# Minibinder variants against a Lacticaseibacillus STAS-like domain-containing protein

Target, the STAS-like domain-containing protein: MKTLNIKAIIKNDLAVTPEDGELIFKLLNTAIDQKNPIEVNFSGLRTVTTAFLNASIGDLYEKWDSTTLNHFVHLQVNTMTPLQIKKAQSVMENARIKLSQEEIQKDLGEG

Starting minibinder: NSSSSVLINVLIQAAQILAEAKDGDPKEAKERLDELLDKAMNDPELSKEDKKIIIKAFTVVFDKIEKMMQ

Here is the predicted structure of the unmutated complex.
């Protein structure tokens, strides 16, 4: 399984901007397209923002379902702080919930 | 302009967190700084250049607070 080291890719120990998140998104999206499982390594990051996580991981939910993402994209939790884990979980859960709620709302029509 | 006002406010808040860390709990201060940075990076009123300035400033403040924790 290939490992993607965030710090090495963005060349920064602050994973904070949507632009840096997009770099990670493109690599993950390519790995899924190639059917290559990939681990995401958070080692050496001093902080991670939800802006970065939404642009890197959250946006994947717009292209791929949860089953596909769970199979191909593995966050290395042993490289993450508790705060980083909490932020990643919230970003992924919000992405899943928002898409499901928006689909239900559109199907029921205009209130 | 409104972008400069928001930038200055974020920098003032970071300086206040740093000052309070010296007399308090630096782990709590780091968490507050992390939250402030997260909010700033999601703020649409901050330009890309303003966000670069914030990142540079926060790098310095993180260095100082992390030394207090060691």
């Amino acid at each position: 399984m290939k490992t993607l080291n965030i710090k090495a890719i963005i060349k920064n120990d602050l994973a904070v901007t949507p632009e840096d998140g997009e770099l990670i998104f493109k690599l993950l999206n390519t790995a899924i397209d190639q059917k290559n499982p990939i681990e995401v390594n958070f080692s050496g990051l001093r902080t991670v923002t939800t802006a970065f996580l939404n642009a890197s991981i959250g946006d994947l939910y717009e292209k791929w379902d949860s089953t596909t993402l769970n199979h191909f994209v593995h966050l290395q939790v042993n490289t993450m702080t508790p705060l980083q884990i909490k932020k990643a979980q919230s970003v992924m859960e919000n992405a899943r919930i928002k898409l499901s709620q928006e689909e239900i709302q559109k199907d029921l029509g205009e209130g | 302009n409104s972008s400069s006002s928001v930038l200055i406010n974020v920098l003032i808040q970071a300086a206040q967190i740093l000052a309070e860390a010296k007399d308090g709990d630096p782990k709590e201060a780091k968490e507050r700084l992390d939250e402030l940075l997260d909010k700033a990076m999601n703020d649409p009123e901050l330009s890309k250049e303003d966000k670069k300035i914030i990142i540079k400033a926060f790098t310095v403040v993180f260095d100082k607070i992390e030394k207090m924790m060691q």

All structures and binding effects here are computed, and however reasonable they look, none has been measured.

## Histidine in place of Asn42

Histidine at position 42, in the binder's second helix, is predicted to bind far worse than the starting design, the initial parent. Like asparagine, it hydrogen-bonds to target Thr50 and rests against Ala51, and it adds a bond to the Ala51 backbone. However, binder Met41 loses contact with target Thr49, so the ring may be awkward to accommodate. Asn42 stays.

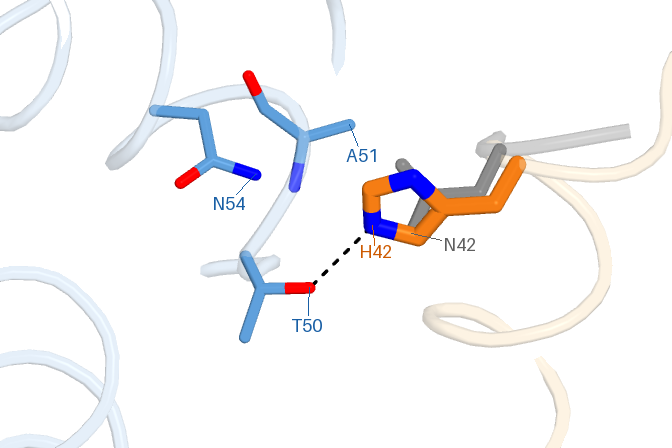
Histidine (orange) in place of binder Asn42 (gray), with target Thr50, Ala51 and Asn54 (blue). Only one of the repeated predictions is pictured each time, with dashes for its possible hydrogen bonds; the text counts only contacts that most of the models share.

## Arginine in place of Lys48

This replacement in the binder's third helix is predicted to be tolerated, with no real gain. Lysine only grazes target Glu19, and arginine makes no lasting contact, so little appears to be at stake. The parent is unchanged.

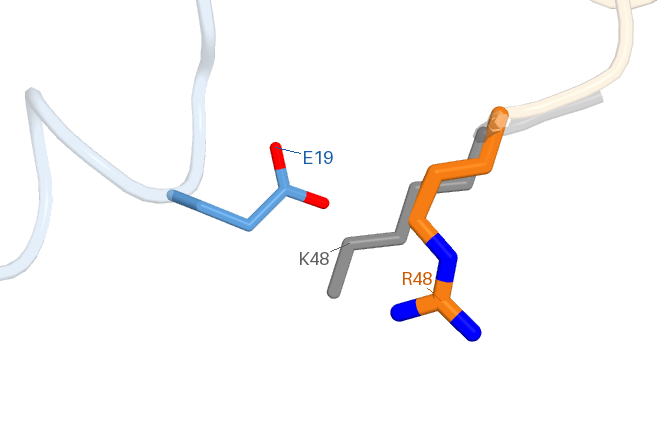
Arginine in place of binder Lys48, with target Glu19.

## Glutamate in place of Lys48

Reversing the charge also leaves predicted binding about the same. Glutamate sits near the similarly negative target Glu19, and binder Met41 loses contact with target Thr49, yet neither carries an evident cost. Position 48 seems peripheral, and lysine remains.

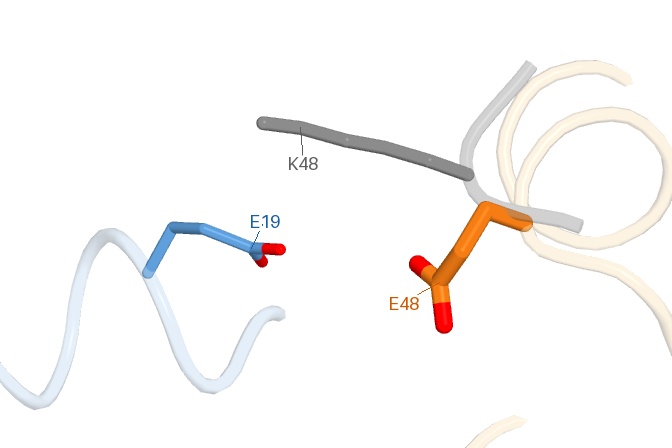
Glutamate in place of binder Lys48, with target Glu19.

## Arginine in place of Thr59

Predicted binding is stronger with arginine at this third-helix position. Threonine hardly reaches target Leu14 and Arg46. The longer arginine lies against Leu14, hydrogen-bonds to Asn12 and forms a salt bridge with Asp13, all in one target loop. These gains apparently outweigh the nearby positive charge of target Arg46. This variant becomes the parent.

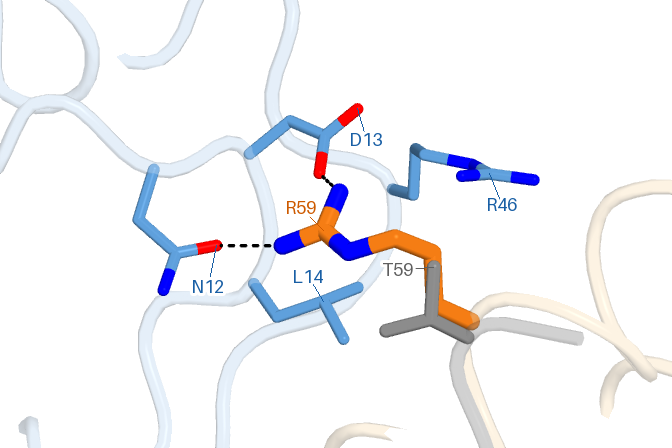
Arginine in place of binder Thr59, with target Asn12, Asp13, Leu14 and Arg46.

## Phenylalanine in place of Lys30

Phenylalanine at this second-helix position is predicted to be severely damaging. Lysine only brushes target Arg46, and the variant cannot be placed reliably on the target. Losing so faint a contact does not explain the result, and Lys30 is retained.

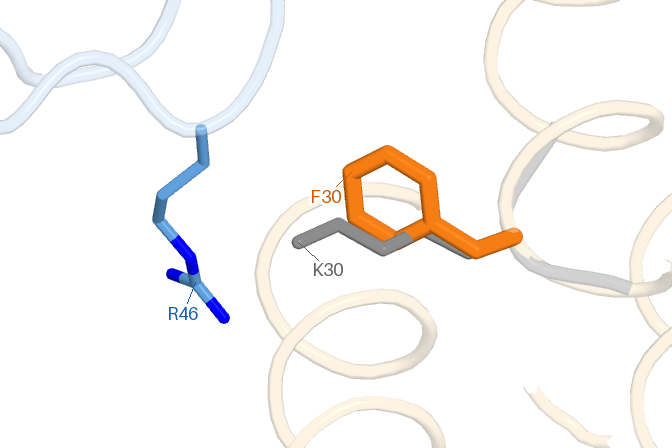
Phenylalanine in place of binder Lys30, laid onto the parent's pose, with target Arg46.

## Tryptophan in place of Arg59

The tryptophan variant is predicted to bind worse. It keeps a hydrogen bond to target Asn12, lies against Asn12 and Leu14, and adds a backbone hydrogen bond with Arg46. The salt bridge to target Asp13 is gone, and the extra bulk seems a poor substitute. Arg59 stays.

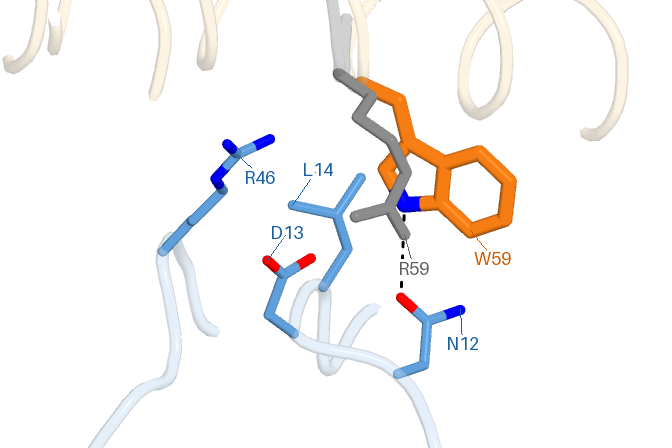
Tryptophan in place of binder Arg59, with target Asn12, Asp13, Leu14 and Arg46.

## Serine in place of Asp34 and leucine in place of Met68

Together, these replacements are predicted to be advantageous. Serine, in the second helix, keeps aspartate's hydrogen bond to target Thr47 but gives up its contact with Leu83. Neighboring binder Glu35 now meets target Leu83 and forms a salt bridge with Lys87. Position 68, in the third helix, stays clear of the target with either residue. The smaller serine may help Glu35 engage, but neither replacement is tested alone. Both pass into the new parent.

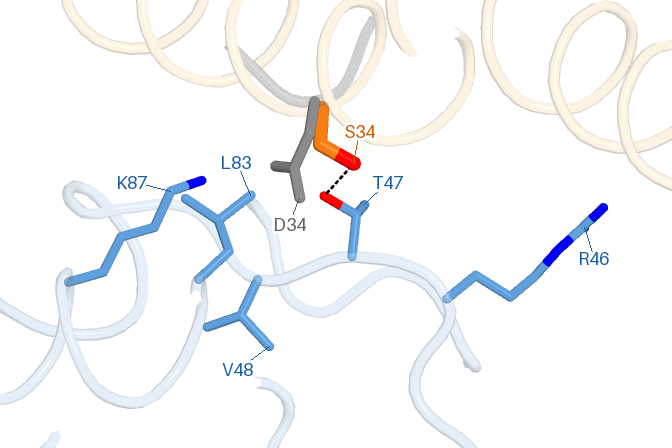
Serine in place of binder Asp34, with target Arg46, Thr47, Val48, Leu83 and Lys87.

## Proline in place of Glu31

With proline here, predicted binding is weaker. Glutamate has only a marginal contact with target Leu83, and proline has none. Since proline lacks the backbone hydrogen that helices use for bonding, it may disturb the binder's second helix. The parent keeps Glu31.

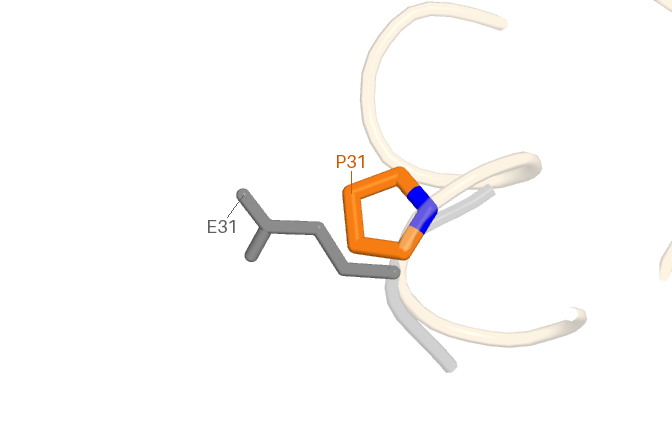
Proline in place of binder Glu31, with no target residue close enough to be drawn.

## Glutamate in place of Asp38

Lengthening this second-helix side chain is predicted to be damaging. Both acids nestle against target Thr49 and Thr50, hydrogen-bond to the Thr50 side chain and backbone, and pair with Lys87. Binder Met41 and Phe62 even gain contacts with target Thr49 and Arg46, respectively. The contacts do not explain the loss, though aspartate may fit with less strain. It is retained.

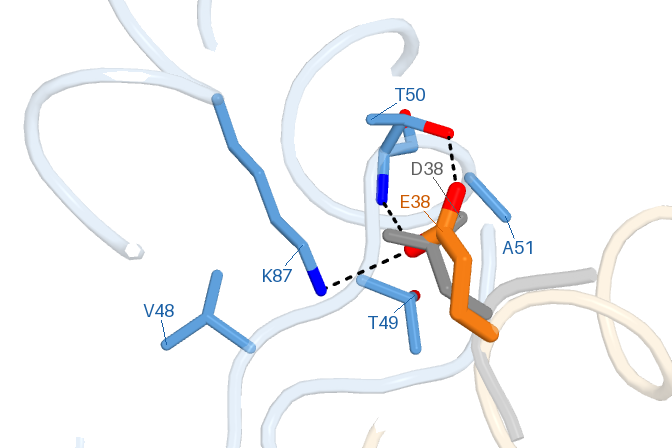
Glutamate in place of binder Asp38, with target Val48, Thr49, Thr50, Ala51 and Lys87.

## Glutamate in place of Arg59

This charge reversal is predicted to bind worse than the parent. Glutamate still meets target Leu14 but loses the hydrogen bond to Asn12 and the salt bridge to Asp13. Nor does it pair with target Arg46, which suggests that Asp13 is the useful charged partner here. Arginine remains.

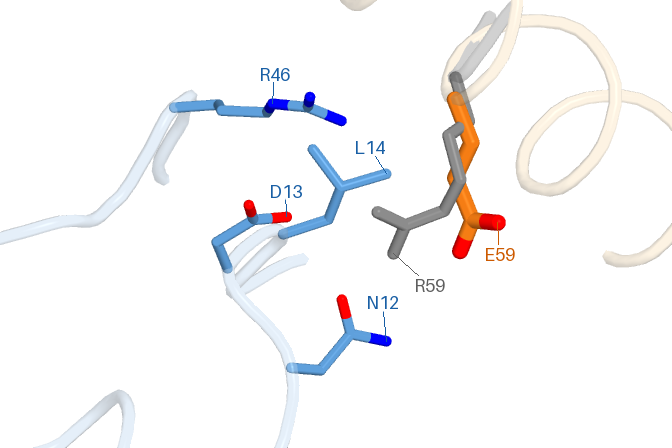
Glutamate in place of binder Arg59, with target Asn12, Asp13, Leu14 and Arg46.

## Glycine in place of Glu35

Predicted binding weakens when this side chain is removed. Glycine can neither lean on target Leu83 nor pair with Lys87, as glutamate does. Its flexibility may also loosen the second helix. Glu35 stays.

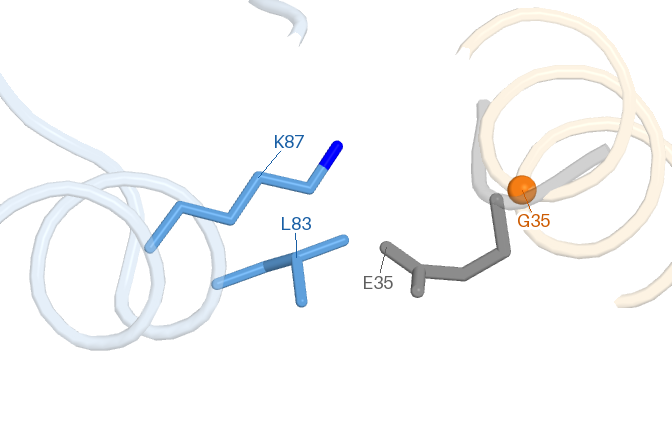
Glycine in place of binder Glu35, with target Leu83 and Lys87.

## Asparagine in place of Ser34

Asparagine is predicted to be damaging at this position. Both residues hydrogen-bond to target Thr47, so the contacts offer no explanation. Asparagine is close to the original aspartate in size, and the site may prefer something smaller. Serine is kept.

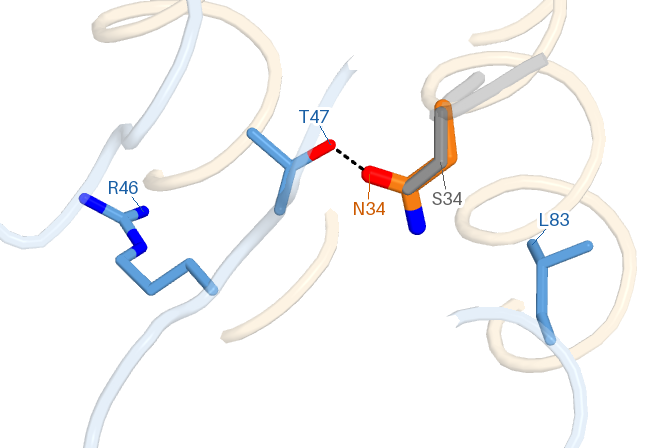
Asparagine in place of binder Ser34, with target Arg46, Thr47 and Leu83.

## Methionine in place of Ile55

Predicted binding is much weaker with methionine at this third-helix position. Isoleucine sits against target Val16, while methionine reaches both Val16 and Thr17. The wider contact does not account for the drop, but a compact, branched side chain may fit better than a long, flexible one. Ile55 remains.

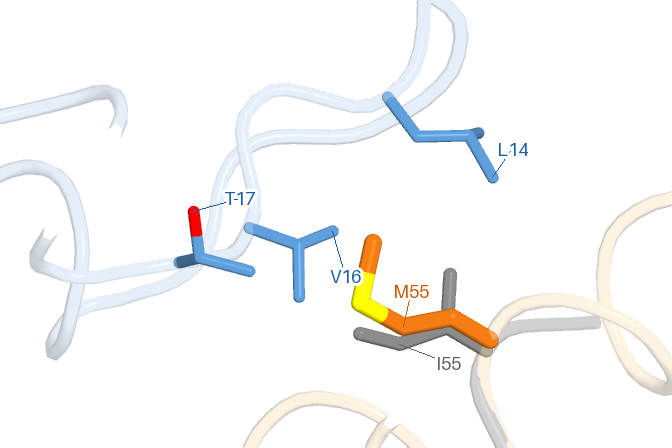
Methionine in place of binder Ile55, with target Leu14, Val16 and Thr17.

## Arginine in place of Phe62

This variant is predicted to bind far worse, and its position on the target is uncertain. In the parent, phenylalanine extends from the third helix to cover target Leu14 and Thr47. Arginine probably spoils that largely nonpolar fit and may be repelled by target Arg46. Phe62 is retained.

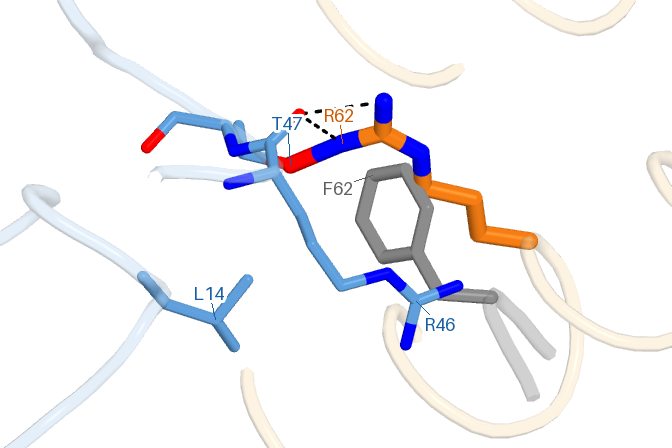
Arginine in place of binder Phe62, with target Leu14, Arg46 and Thr47.

## Aspartate in place of Glu35 and threonine in place of Arg59

The pair is predicted to be damaging. Aspartate only skims target Leu83 and Lys87, losing the salt bridge. Threonine gives up the bonds to target Asn12 and Asp13 and scarcely reaches Leu14 or Arg46. Both side chains seem too short, although their shares of the loss cannot be separated. Neither is carried forward.

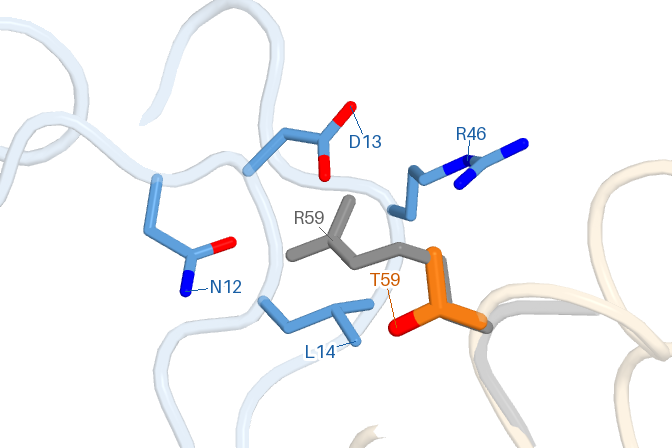
Threonine in place of binder Arg59, with target Asn12, Asp13, Leu14 and Arg46.

## Histidine in place of Lys30

The histidine variant is predicted to bind better. In this parent, lysine has no persistent target contact, and histidine just brushes target Arg46, too little to explain the gain. Removing positive charge near Arg46 could help, but phenylalanine does that too and fares badly in an earlier parent, so histidine's smaller, polar ring may matter. This variant becomes the parent.

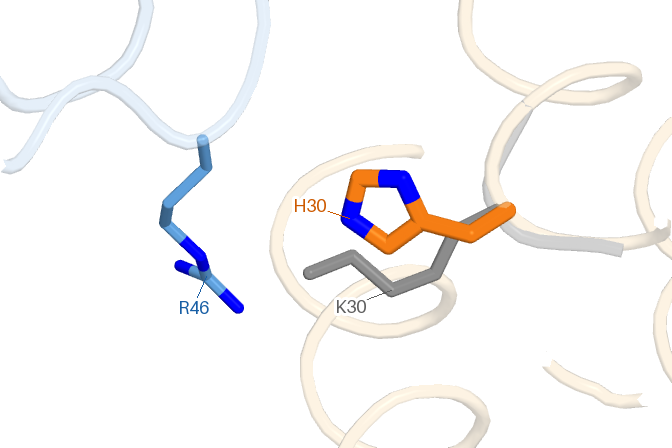
Histidine in place of binder Lys30, with target Arg46.

## Glycine in place of Lys27 and glutamine in place of Lys52

These replacements are predicted to be tolerated together, leaving binding about level. Neither lysine engages the target. Glycine, in the second helix, also stays clear, and glutamine, in the third, makes only glancing contact with target Thr17. The parent keeps both lysines.

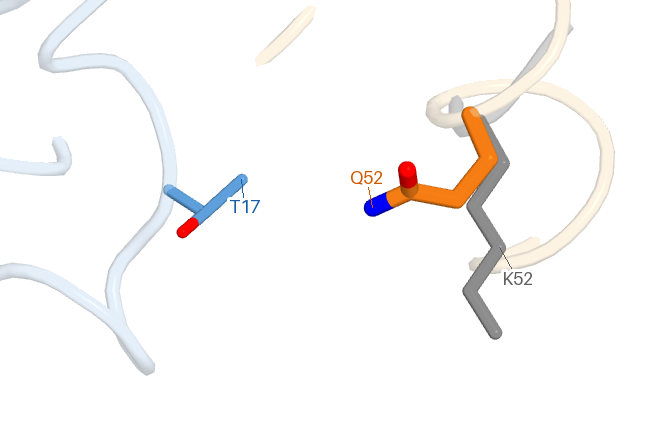
Glutamine in place of binder Lys52, with target Thr17.

## Lysine in place of Val60

Predicted binding is essentially unchanged. Although this third-helix position adjoins binder Arg59, neither valine nor lysine holds a contact with the target, which probably explains the indifference. Val60 stays.

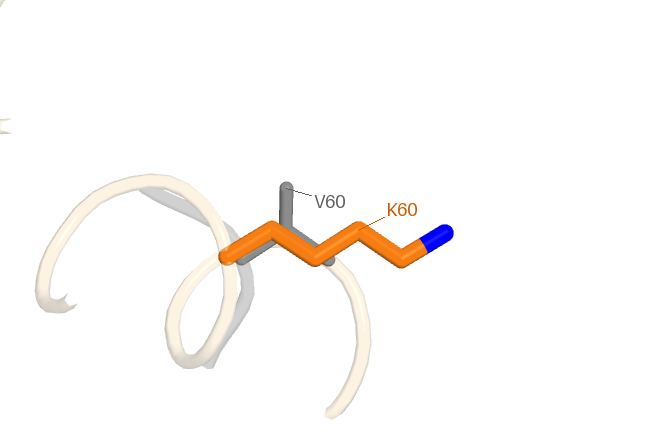
Lysine in place of binder Val60, with no target residue close enough to be drawn.

## Phenylalanine in place of Asn42 and histidine in place of Arg59

This combination makes predicted binding far weaker. Phenylalanine lies against target Thr50 and Ala51 but loses asparagine's hydrogen bond to Thr50. Histidine keeps the Leu14 contact, hydrogen-bonds to target Asn12 and Asp13, and adds a backbone hydrogen bond with Arg46, but lacks the salt bridge. New contacts from binder Glu31 to target Leu83 and binder Phe62 to target Arg46 do not compensate. Either replacement could be responsible, and neither is kept.

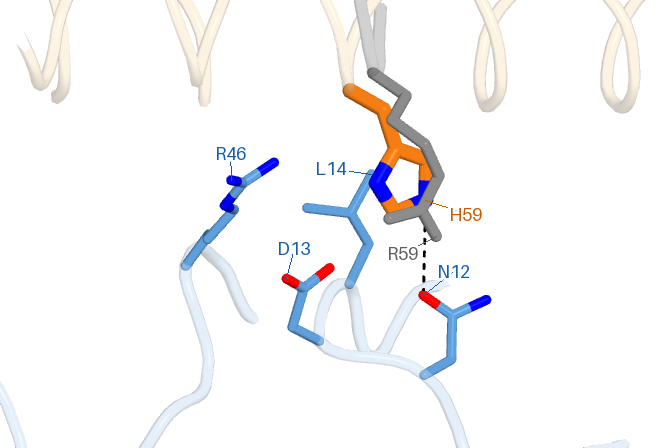
Histidine in place of binder Arg59, with target Asn12, Asp13, Leu14 and Arg46.

## The resulting design

The best design carries histidine in place of Lys30, serine in place of Asp34, arginine in place of Thr59 and leucine in place of Met68. Its interface is modelled with confidence, and it is predicted to bind far better than the starting design.

Final sequence: NSSSSVLINVLIQAAQILAEAKDGDPKEAHERLSELLDKAMNDPELSKEDKKIIIKAFRVVFDKIEKLMQ

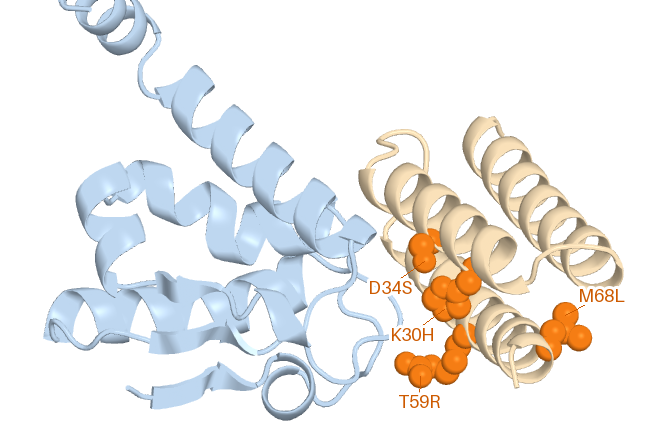
The final complex, with the target in pale blue, the binder in pale orange and side chains that differ from the start as orange spheres.

## What the target wants from a binder

The predictions favor well-fitted nonpolar side chains over the target's loops: binder Ile55 against target Val16, and binder Phe62 against Leu14 and Thr47. Binder Leu37 and Met41 also cover Val16, though neither is varied. Alongside them, position 59 does best with arginine, which is long and positive enough to pair with target Asp13 while reaching Asn12 and Leu14.

Along the second helix, the favored side chains are polar and particular in length. Binder Ser34 bonds to target Thr47, Glu35 reaches Leu83 and Lys87, Asp38 engages Thr49, Thr50 and Lys87, and Asn42 bonds to Thr50. Histidine is preferred at position 30, for unclear reasons.

In the third helix, binder Asp63 and Glu66 form salt bridges with target Arg46, but their importance is untested. Binder Lys48 pairs with target Glu19 in the final model, yet tolerates charge reversal in the starting design. Positions 27, 52 and 60 also appear permissive.

The predictions argue against phenylalanine at 30, proline at 31, glycine at 35, rings at 42, methionine at 55, arginine at 62 and longer side chains at 34 or 38. Several of these keep or add contacts, so a more extensive interface is not enough to make predicted binding stronger.